# Editing an antibody Fv against flavin reductase

The target is flavin reductase from Micromonosporaceae: MPVFPTVAHQPKGNAAVSMHVPVHPVWTCAACGRPWPCPSRQRQLLAEYTDARVSLLVFLSACFVQACADFGTTPAGVLYRRFLAWPHEMPIDPDR

The starting Fv, numbered sequentially along each chain, is: VH: EVQLQQSGAELVKPGASVKLSCTASGFTFTIPQMHWVKQRPEKGLEWIGRIRLKHGKTKYDPKFQDKATITADTSSNTAYLQLSSLTSEDTAVYYCAGTHYLELDYWGQGTTLTVSS VL: DIQMTQSPASLSASVGETVTITCRASGNIKKWLAWYQQKQGKSPQLLVYNSDELEDGVPSRFSGSGSGTQYSLKINSLQPEDFGSYYCQHYYYSPLTFGGGTKLEIK

Predicted complex (target, then binder):
């Protein structure tokens, strides 16, 4: 019955591009092994949440809460800087 | 996977105008910006300008401000580069490039424009 | 406007060598610089962003460094597929100018 999508659904882009998603509960990036959100994920998130800074921070806050639970003993200020402070450290869009 | 497909090669006469296109596909989100880059034979890359796809806001290098007009149709994920009053100096390959944020992550295949009598 | 001065304009090297390409900005661009590779007849491809971050899929023999006005791209153990032209570009403020390019040729 089901006809699997054949080559018509295979845009070839970067086949090695991995999802830069967190590996729970350690919060390393599945693609590059760096602490999540890695630099690649940070710029992806800025693109996904263009002109939606509040929505981005809501999403990151949920990640922050989960990470606080997963790490247990890591000071909340360290996790805050990692999950919530980085968007303010990125360059200002030069075309503002 | 994100792909940028540009329109085909153009051969045009001096004084005419041309409109090149660049269509983005394969994303889970709208590319925030589309940029246009000129490369003349044996020359380097020159940034022409960009458009923010959501709002249509543009910025140009002053060198191209009277030559180039960048527009977009967000419903089709297509950006356009219109070049006016063509001269031989406009003969070049024109690339579109899309961004995650500010760096040029994705590049189209280029469109060759030849301006000849 | 910030001008990017890239050097050398051309470079010949053998497979296995280490090469370095430099860009100098006419003003402080605070690490907001990318490196692109363009192979003959192809579109440019992003190698490095934010001066020292490798794009996904770029071999670790490439590395970027620098801050302020001085930036470098280093290629360790040059491979045959590394031939082509290399460009820096800043994205600190408009216009987002490119360096003049470096053509890397095999000896």
């Amino acid at each position: 019955m089901p006809v699997f999508p054949t080559v018509a659904h295979q845009p070839k882009g970067n086949a090695a591009v991995s999802m830069h998603v967190p590996v729970h509960p350690v919060w390393t990036c599945a693609a590059c092994g760096r602490p999540w959100p890695c630099p690649s994920r940070q710029r992806q998130l800025l693109a996904e949440y263009t002109d939606a800074r509040v929505s981005l921070l809501v999403f990151l806050s949920a990640c922050f809460v989960q990470a606080c639970a997963d790490f247990g003993t890591t000071p909340a200020g360290v996790l805050y800087r990692r999950f919530l402070a980085w968007p303010h450290e990125m360059p200002i869009d030069p075309d503002r | 996977e994100v792909q940028l497909q540009q329109s085909g090669a153009e051969l045009v006469k001096p004084g005419a105008s041309v409109k090149l296109s660049c269509t983005a596909s394969g994303f889970t989100f709208t590319i925030p910006q589309m940029h246009w880059v000129k490369q003349r034979p044996e020359k380097g890359l020159e940034w022409i300008g960009r458009i923010r796809l959501k709002h249509g806001k543009t910025k140009y290098d002053p060198k191209f401000q009277d030559k180039a007009t960048i527009t977009a149709d967000t419903s089709s994920n297509t950006a356009y580069l219109q070049l006016s009053s063509l001269t031989s100096e406009d003969t070049a390959v024109y690339y579109c490039a899309g961004t995650h944020y500010l760096e040029l992550d994705y590049w189209g295949q280029g469109t060759t424009l030849t301006v000849s009598s | 406007d910030i001008q990017m001065t890239q050097s050398p304009a051309s470079l010949s090297a053998s497979v296995g060598e280490t090469v370095t390409i430099t860009c100098r900005a006419s003003g402080n661009i605070k690490k907001w610089l990318a490196w692109y590779q363009q192979k003959q007849g192809k579109s440019p491809q992003l190698l490095v962003y934010n001066s020292d971050e490798l794009e996904d899929g770029v071999p670790s023999r490439f590395s970027g460094s620098g801050s302020g006005t001085q930036y470098s791209l280093k290629i360790n153990s040059l491979q045959p597929e590394d031939f082509g032209s290399y460009y820096c570009q800043h994205y600190y403020y408009s216009p987002l100018t490119f360096g003049g390019g470096t053509k890397l040729e095999i000896k």

Every structure here is predicted, and every binding outcome is inferred from those structures rather than measured.

1. Heavy P32Q/L102I edits CDR-H1 and CDR-H3 together, and predicted binding is reduced relative to the start. Originally, heavy P32 rests against target A47, while heavy L102 lies along target P91, D93 and P94. The variant cannot be placed reliably on the target, so its contacts offer no explanation and neither edit can be singled out.

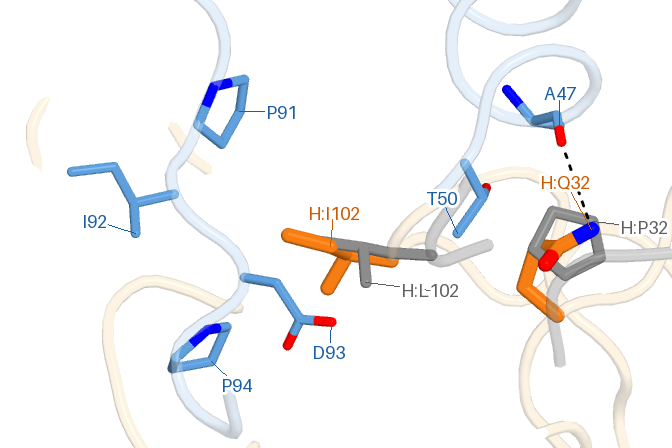
Heavy P32Q/L102I is shown near target A47, P91, D93 and P94, with old side chains in gray, new ones in orange and target residues in blue. These views use one predicted model apiece and draw its polar contacts as dashes; the discussion ignores those that don't recur across predictions.

2. Light S94Y, in CDR-L3, leaves predicted binding essentially unchanged. The small serine only grazes target P94, whereas tyrosine reaches target D93, lying against it and forming a hydrogen bond. Meanwhile, heavy R50 loses its packing against target D95, which may cancel the gain. The starting design is kept.

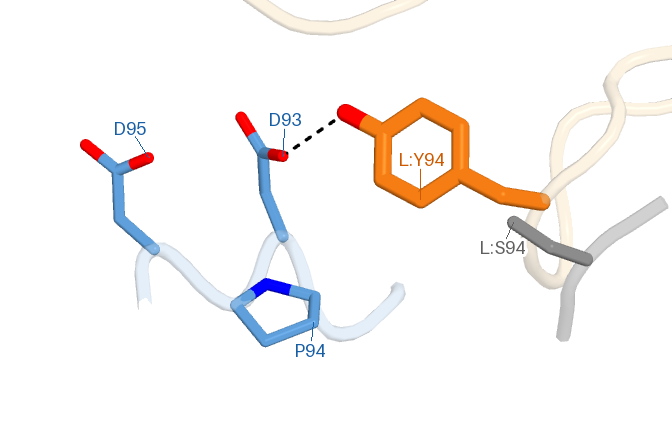
Light S94Y is shown beside target D93, P94 and D95.

3. With heavy H100L/light E53D, in CDR-H3 and CDR-L2, predicted binding is greatly improved. Leucine gives up histidine's hydrogen bond to target R43, but still presses against that residue and now meets target A47 too. The shorter light D53 preserves both the salt bridge to target R34 and the contact with target P39. Elsewhere, heavy R52 loses its salt bridge to target D51. A nonpolar side chain plausibly suits alanine's methyl group and arginine's hydrocarbon stem, although this variant does not separate the two edits. Both are carried forward.

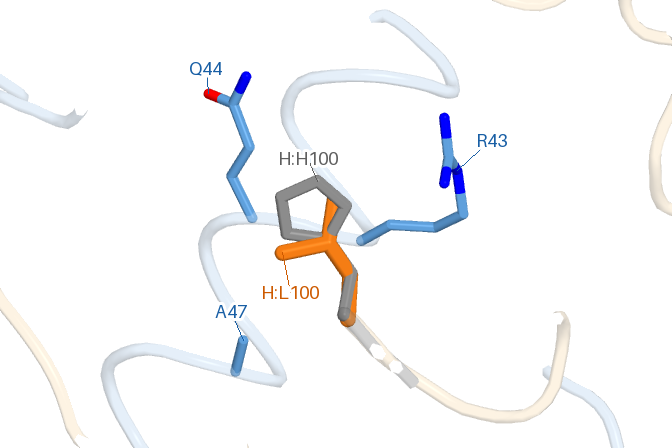
Heavy H100L is shown with target R43, Q44 and A47.

4. Light L96F, in CDR-L3, improves predicted binding over the best design so far. Leucine hardly reaches target P94, while the larger phenylalanine ring settles against target D93. Nearby, heavy R50 and R52 gain hydrogen bonds to the backbone of target D93, and heavy K59 gains one to that of target P94. Some contacts go, including the salt bridge from heavy R52 to target D93. The ring may help seat this target loop between the two chains, and the edit is kept.

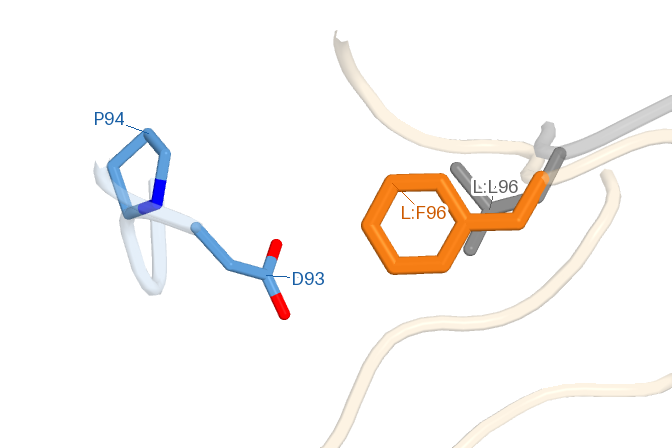
Light L96F appears next to target D93 and P94.

5. Heavy L100I/Y101L changes two neighbors in CDR-H3, and predicted binding is sharply reduced. Isoleucine, which branches closer to the backbone than leucine, retains target R43 but misses A47. Heavy L101 still meets target R43 and L46, but has no hydroxyl to replace tyrosine's hydrogen bond to the backbone of target P91. The antibody shifts, and heavy F29 and P32 also leave target A47. Uncovering that alanine may be costly, though either edit could be responsible. Neither is kept.

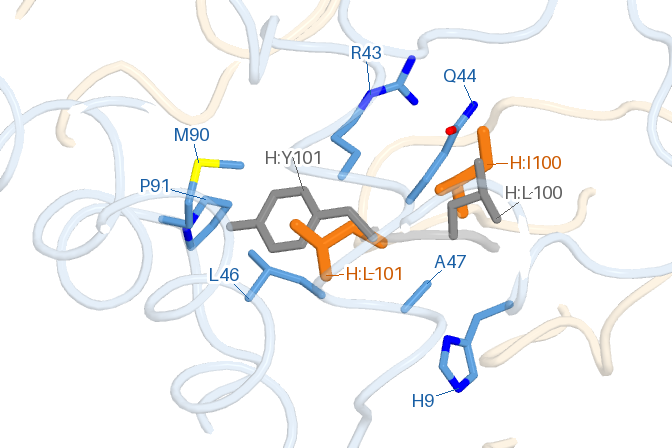
Heavy L100I/Y101L is drawn among target R43, L46, A47, M90 and P91.

6. For heavy L102A, in CDR-H3, predicted binding is greatly reduced. Leucine lies against target D93, whereas alanine makes no lasting contact with the target. Heavy K57 also loses its packing with target D95, as does light Y92 with target P91. This single edit suggests that leucine's bulk supports the surrounding loop contacts, and leucine stays.

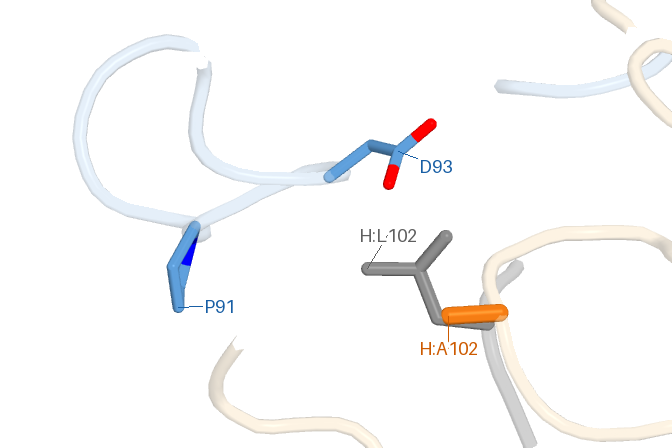
Heavy L102A is shown with target P91 and D93.

7. Heavy L102Y/Y106R, both in CDR-H3, strongly reduces predicted binding. Heavy Y102 keeps contact with target D93 and adds a hydrogen bond to it, while heavy R106 loses the old tyrosine's glancing contact with target H9. The binding position changes, and heavy Q33 and R50 lose their hydrogen bonds to target D93. The larger ring may disturb more than its new bond repays, but the added arginine could also matter. The pair is dropped.

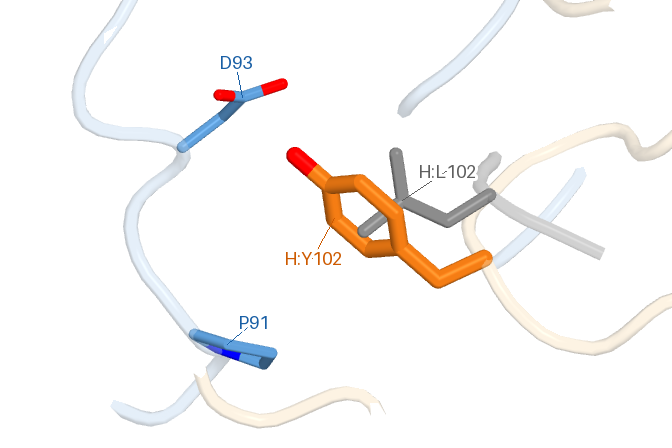
Heavy L102Y appears alongside target P91 and D93.

8. Light Y49I/D56L alters a framework position and CDR-L2, giving a large reduction in predicted binding. Light Y49 covers target P39 and R43 and hydrogen-bonds to both the backbone and side chain of target S40. Isoleucine retains only the arginine contact. Light L56 trades aspartate's hydrogen bond to target H20 for packing against target A31 and C32, and the antibody moves. The new nonpolar contacts apparently cannot replace what the pair removes, and the best design so far stands.

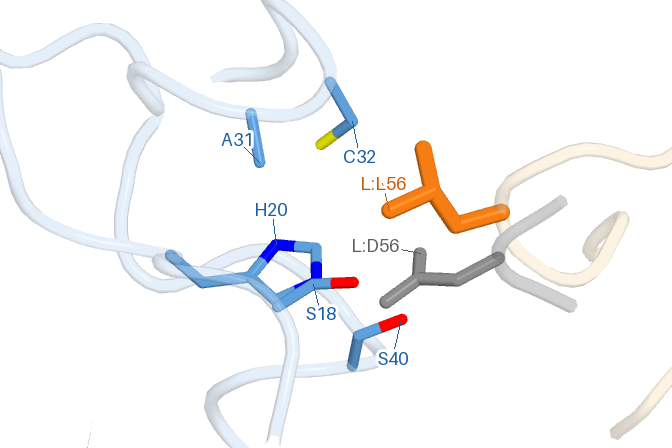
Light D56L is drawn with target H20, A31, C32 and S40.

9. With heavy R50E/L102Y, in CDR-H2 and CDR-H3, predicted binding is much reduced. Heavy R50 forms salt bridges with target D93 and D95, but glutamate finds no stable partner and is probably repelled by these acids. Heavy Y102 now hydrogen-bonds to the backbone of target I92 in a shifted complex. Because that tyrosine also appears in variant 7, the charge reversal cannot take all the blame. Both edits are discarded.

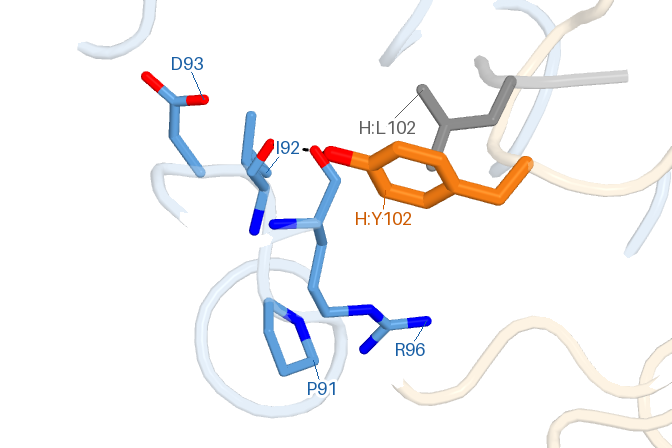
Heavy L102Y is shown among target P91, I92, D93 and R96.

10. Heavy R50P/Y101W edits the same two loops and reduces predicted binding. Proline makes neither of arginine's salt bridges. Tryptophan, which like tyrosine can donate a hydrogen bond, preserves the bond to the backbone of target P91 and the contact with target L46, but leaves target R43 and M90 as the antibody repositions. Lost charge pairing is a plausible cause, though it is not isolated here. Neither edit is carried forward.

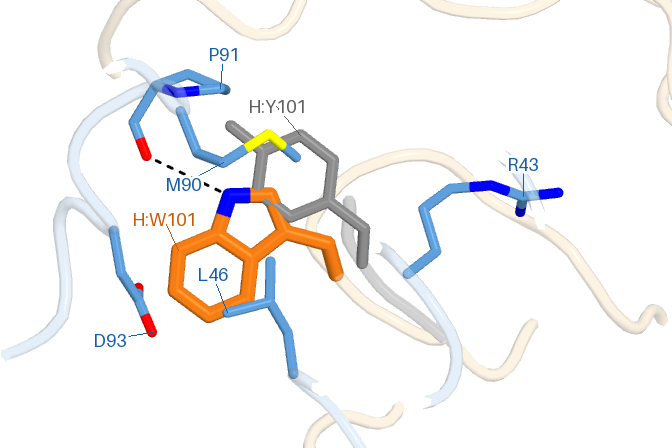
Heavy Y101W appears with target R43, L46, M90 and P91.

11. After light D53G/F96M, in CDR-L2 and CDR-L3, predicted binding is greatly reduced. Glycine has no side chain to pair with target R34 or touch target P39. The flexible methionine contacts target P94 instead of D93, and in the shifted complex the hydrogen bonds from heavy R50 and R52 move from the backbone of target D93 to that of D95. Either the missing salt bridge or the reseated loop could explain the loss, and both edits are dropped.

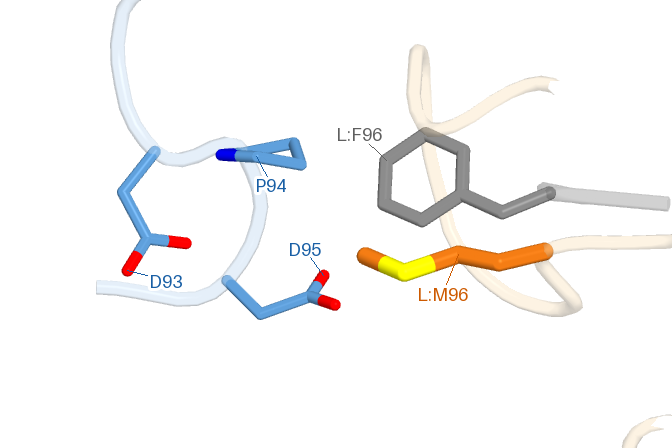
Light F96M is shown beside target D93, P94 and D95.

12. Heavy P32V, in CDR-H1, reduces predicted binding. Valine touches target A47 just as proline does, so that contact does not explain the result. However, heavy F29 loses target A47 and heavy Y101 loses target R43. Proline's rigid ring may hold CDR-H1 in a shape that positions other side chains, and proline is retained.

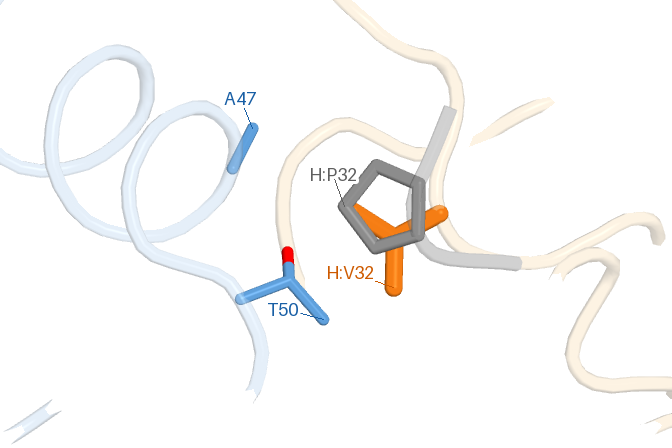
Heavy P32V is drawn near target A47 and T50.

13. With heavy L100Q, in CDR-H3, predicted binding is sharply reduced. Glutamine stays against target R43 but loses A47, and heavy Y101 comes away from target R43. Of histidine, leucine, isoleucine and glutamine at this position, only leucine spans both target residues. That suggests a need for shape as well as nonpolar character. Heavy L100 stays.

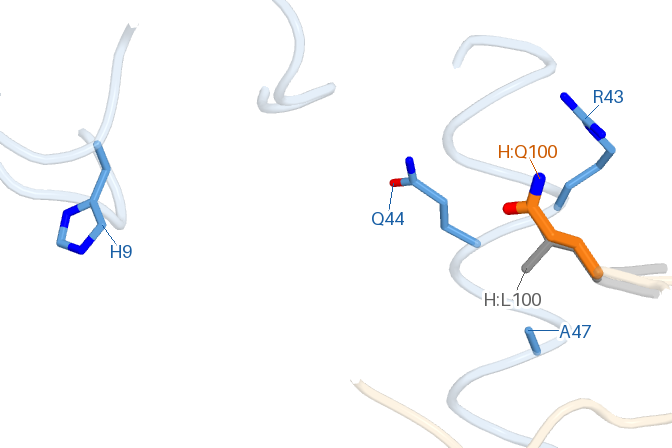
Heavy L100Q is shown with target H9, R43, Q44 and A47.

14. Heavy Y101T/light S94Y changes both CDR3 loops, and predicted binding is about unchanged. Threonine keeps target R43 and L46 but gives up target M90 and the hydrogen bond to the backbone of target P91. Light Y94 replaces serine's faint contact with a hydrogen bond to target D93 and packing along target D93, P94 and D95, as the antibody shifts. Gains on one chain may offset losses on the other, or heavy position 101 may simply tolerate change. The variant is not adopted.

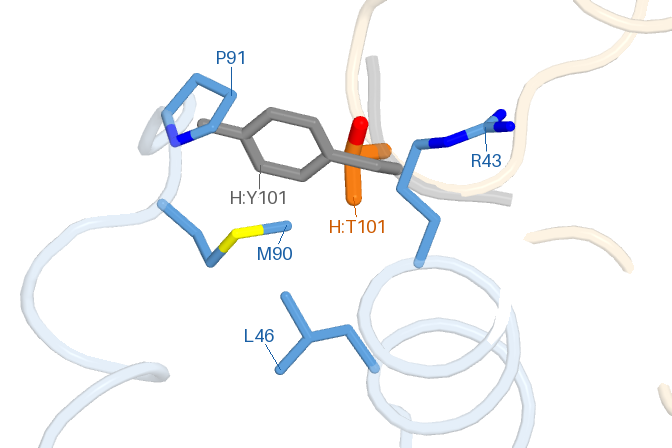
Heavy Y101T appears among target R43, L46, M90 and P91.

15. Light Y49P, in the framework, greatly reduces predicted binding. Proline touches target R43 but loses target P39 and both hydrogen bonds to target S40. The complex rearranges, taking heavy F29 and P32 off target A47. Together with variant 8, this suggests that tyrosine's ring and hydroxyl matter here, although proline may also distort the backbone. The edit is not kept.

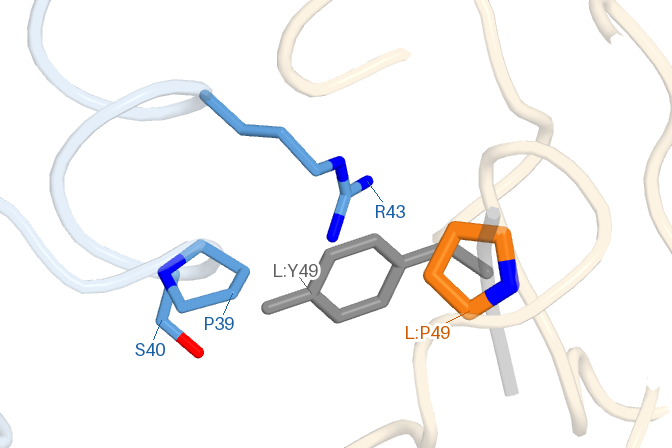
Light Y49P is shown with target P39, S40 and R43.

The best design overall carries heavy H100L and light E53D/L96F, and its predicted binding is greatly improved over the start, with a confidently modelled interface. Its sequence is: VH: EVQLQQSGAELVKPGASVKLSCTASGFTFTIPQMHWVKQRPEKGLEWIGRIRLKHGKTKYDPKFQDKATITADTSSNTAYLQLSSLTSEDTAVYYCAGTLYLELDYWGQGTTLTVSS VL: DIQMTQSPASLSASVGETVTITCRASGNIKKWLAWYQQKQGKSPQLLVYNSDDLEDGVPSRFSGSGSGTQYSLKINSLQPEDFGSYYCQHYYYSPFTFGGGTKLEIK

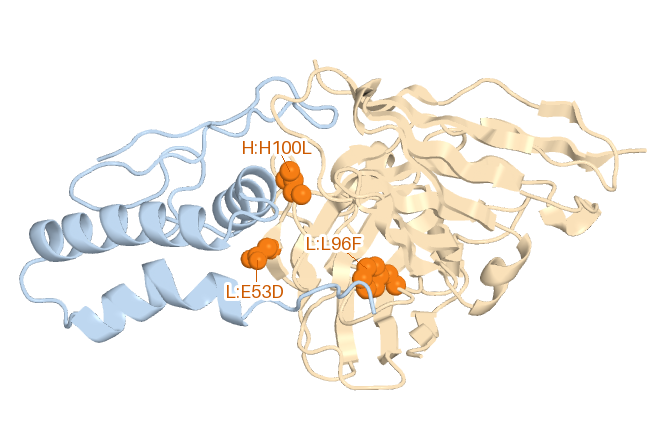
The whole final complex shows the target in pale blue and the antibody in pale orange, with the side chains changed by heavy H100L and light E53D/L96F as orange spheres.

At the target helix bearing R43 and A47, the predictions favor close packing bordered by negative charge. Leucine at heavy 100 spans those two residues, proline at heavy 32 meets the alanine, and heavy E103, heavy D105 and light E55 pair with the arginine. Tyrosine at light 49 covers target P39 and hydrogen-bonds to target S40, while an acid at light 53 pairs with target R34.

Along the target loop from P91 to D95, the predictions favor positive charge backed by hydrophobic bulk. Heavy R50, R52 and K57 engage the aspartates, and leucine at heavy 102 and phenylalanine at light 96 lie against target D93. Heavy Y101 links helix and loop, though threonine is tolerated there alongside light S94Y.

The predictions argue against shrinking heavy L102 to alanine, making heavy L100 polar, or replacing heavy P32 or light Y49. Tyrosine at heavy 102 and loss of the existing charge at heavy 50 or light 53 also look unfavorable, although that evidence comes only from paired edits.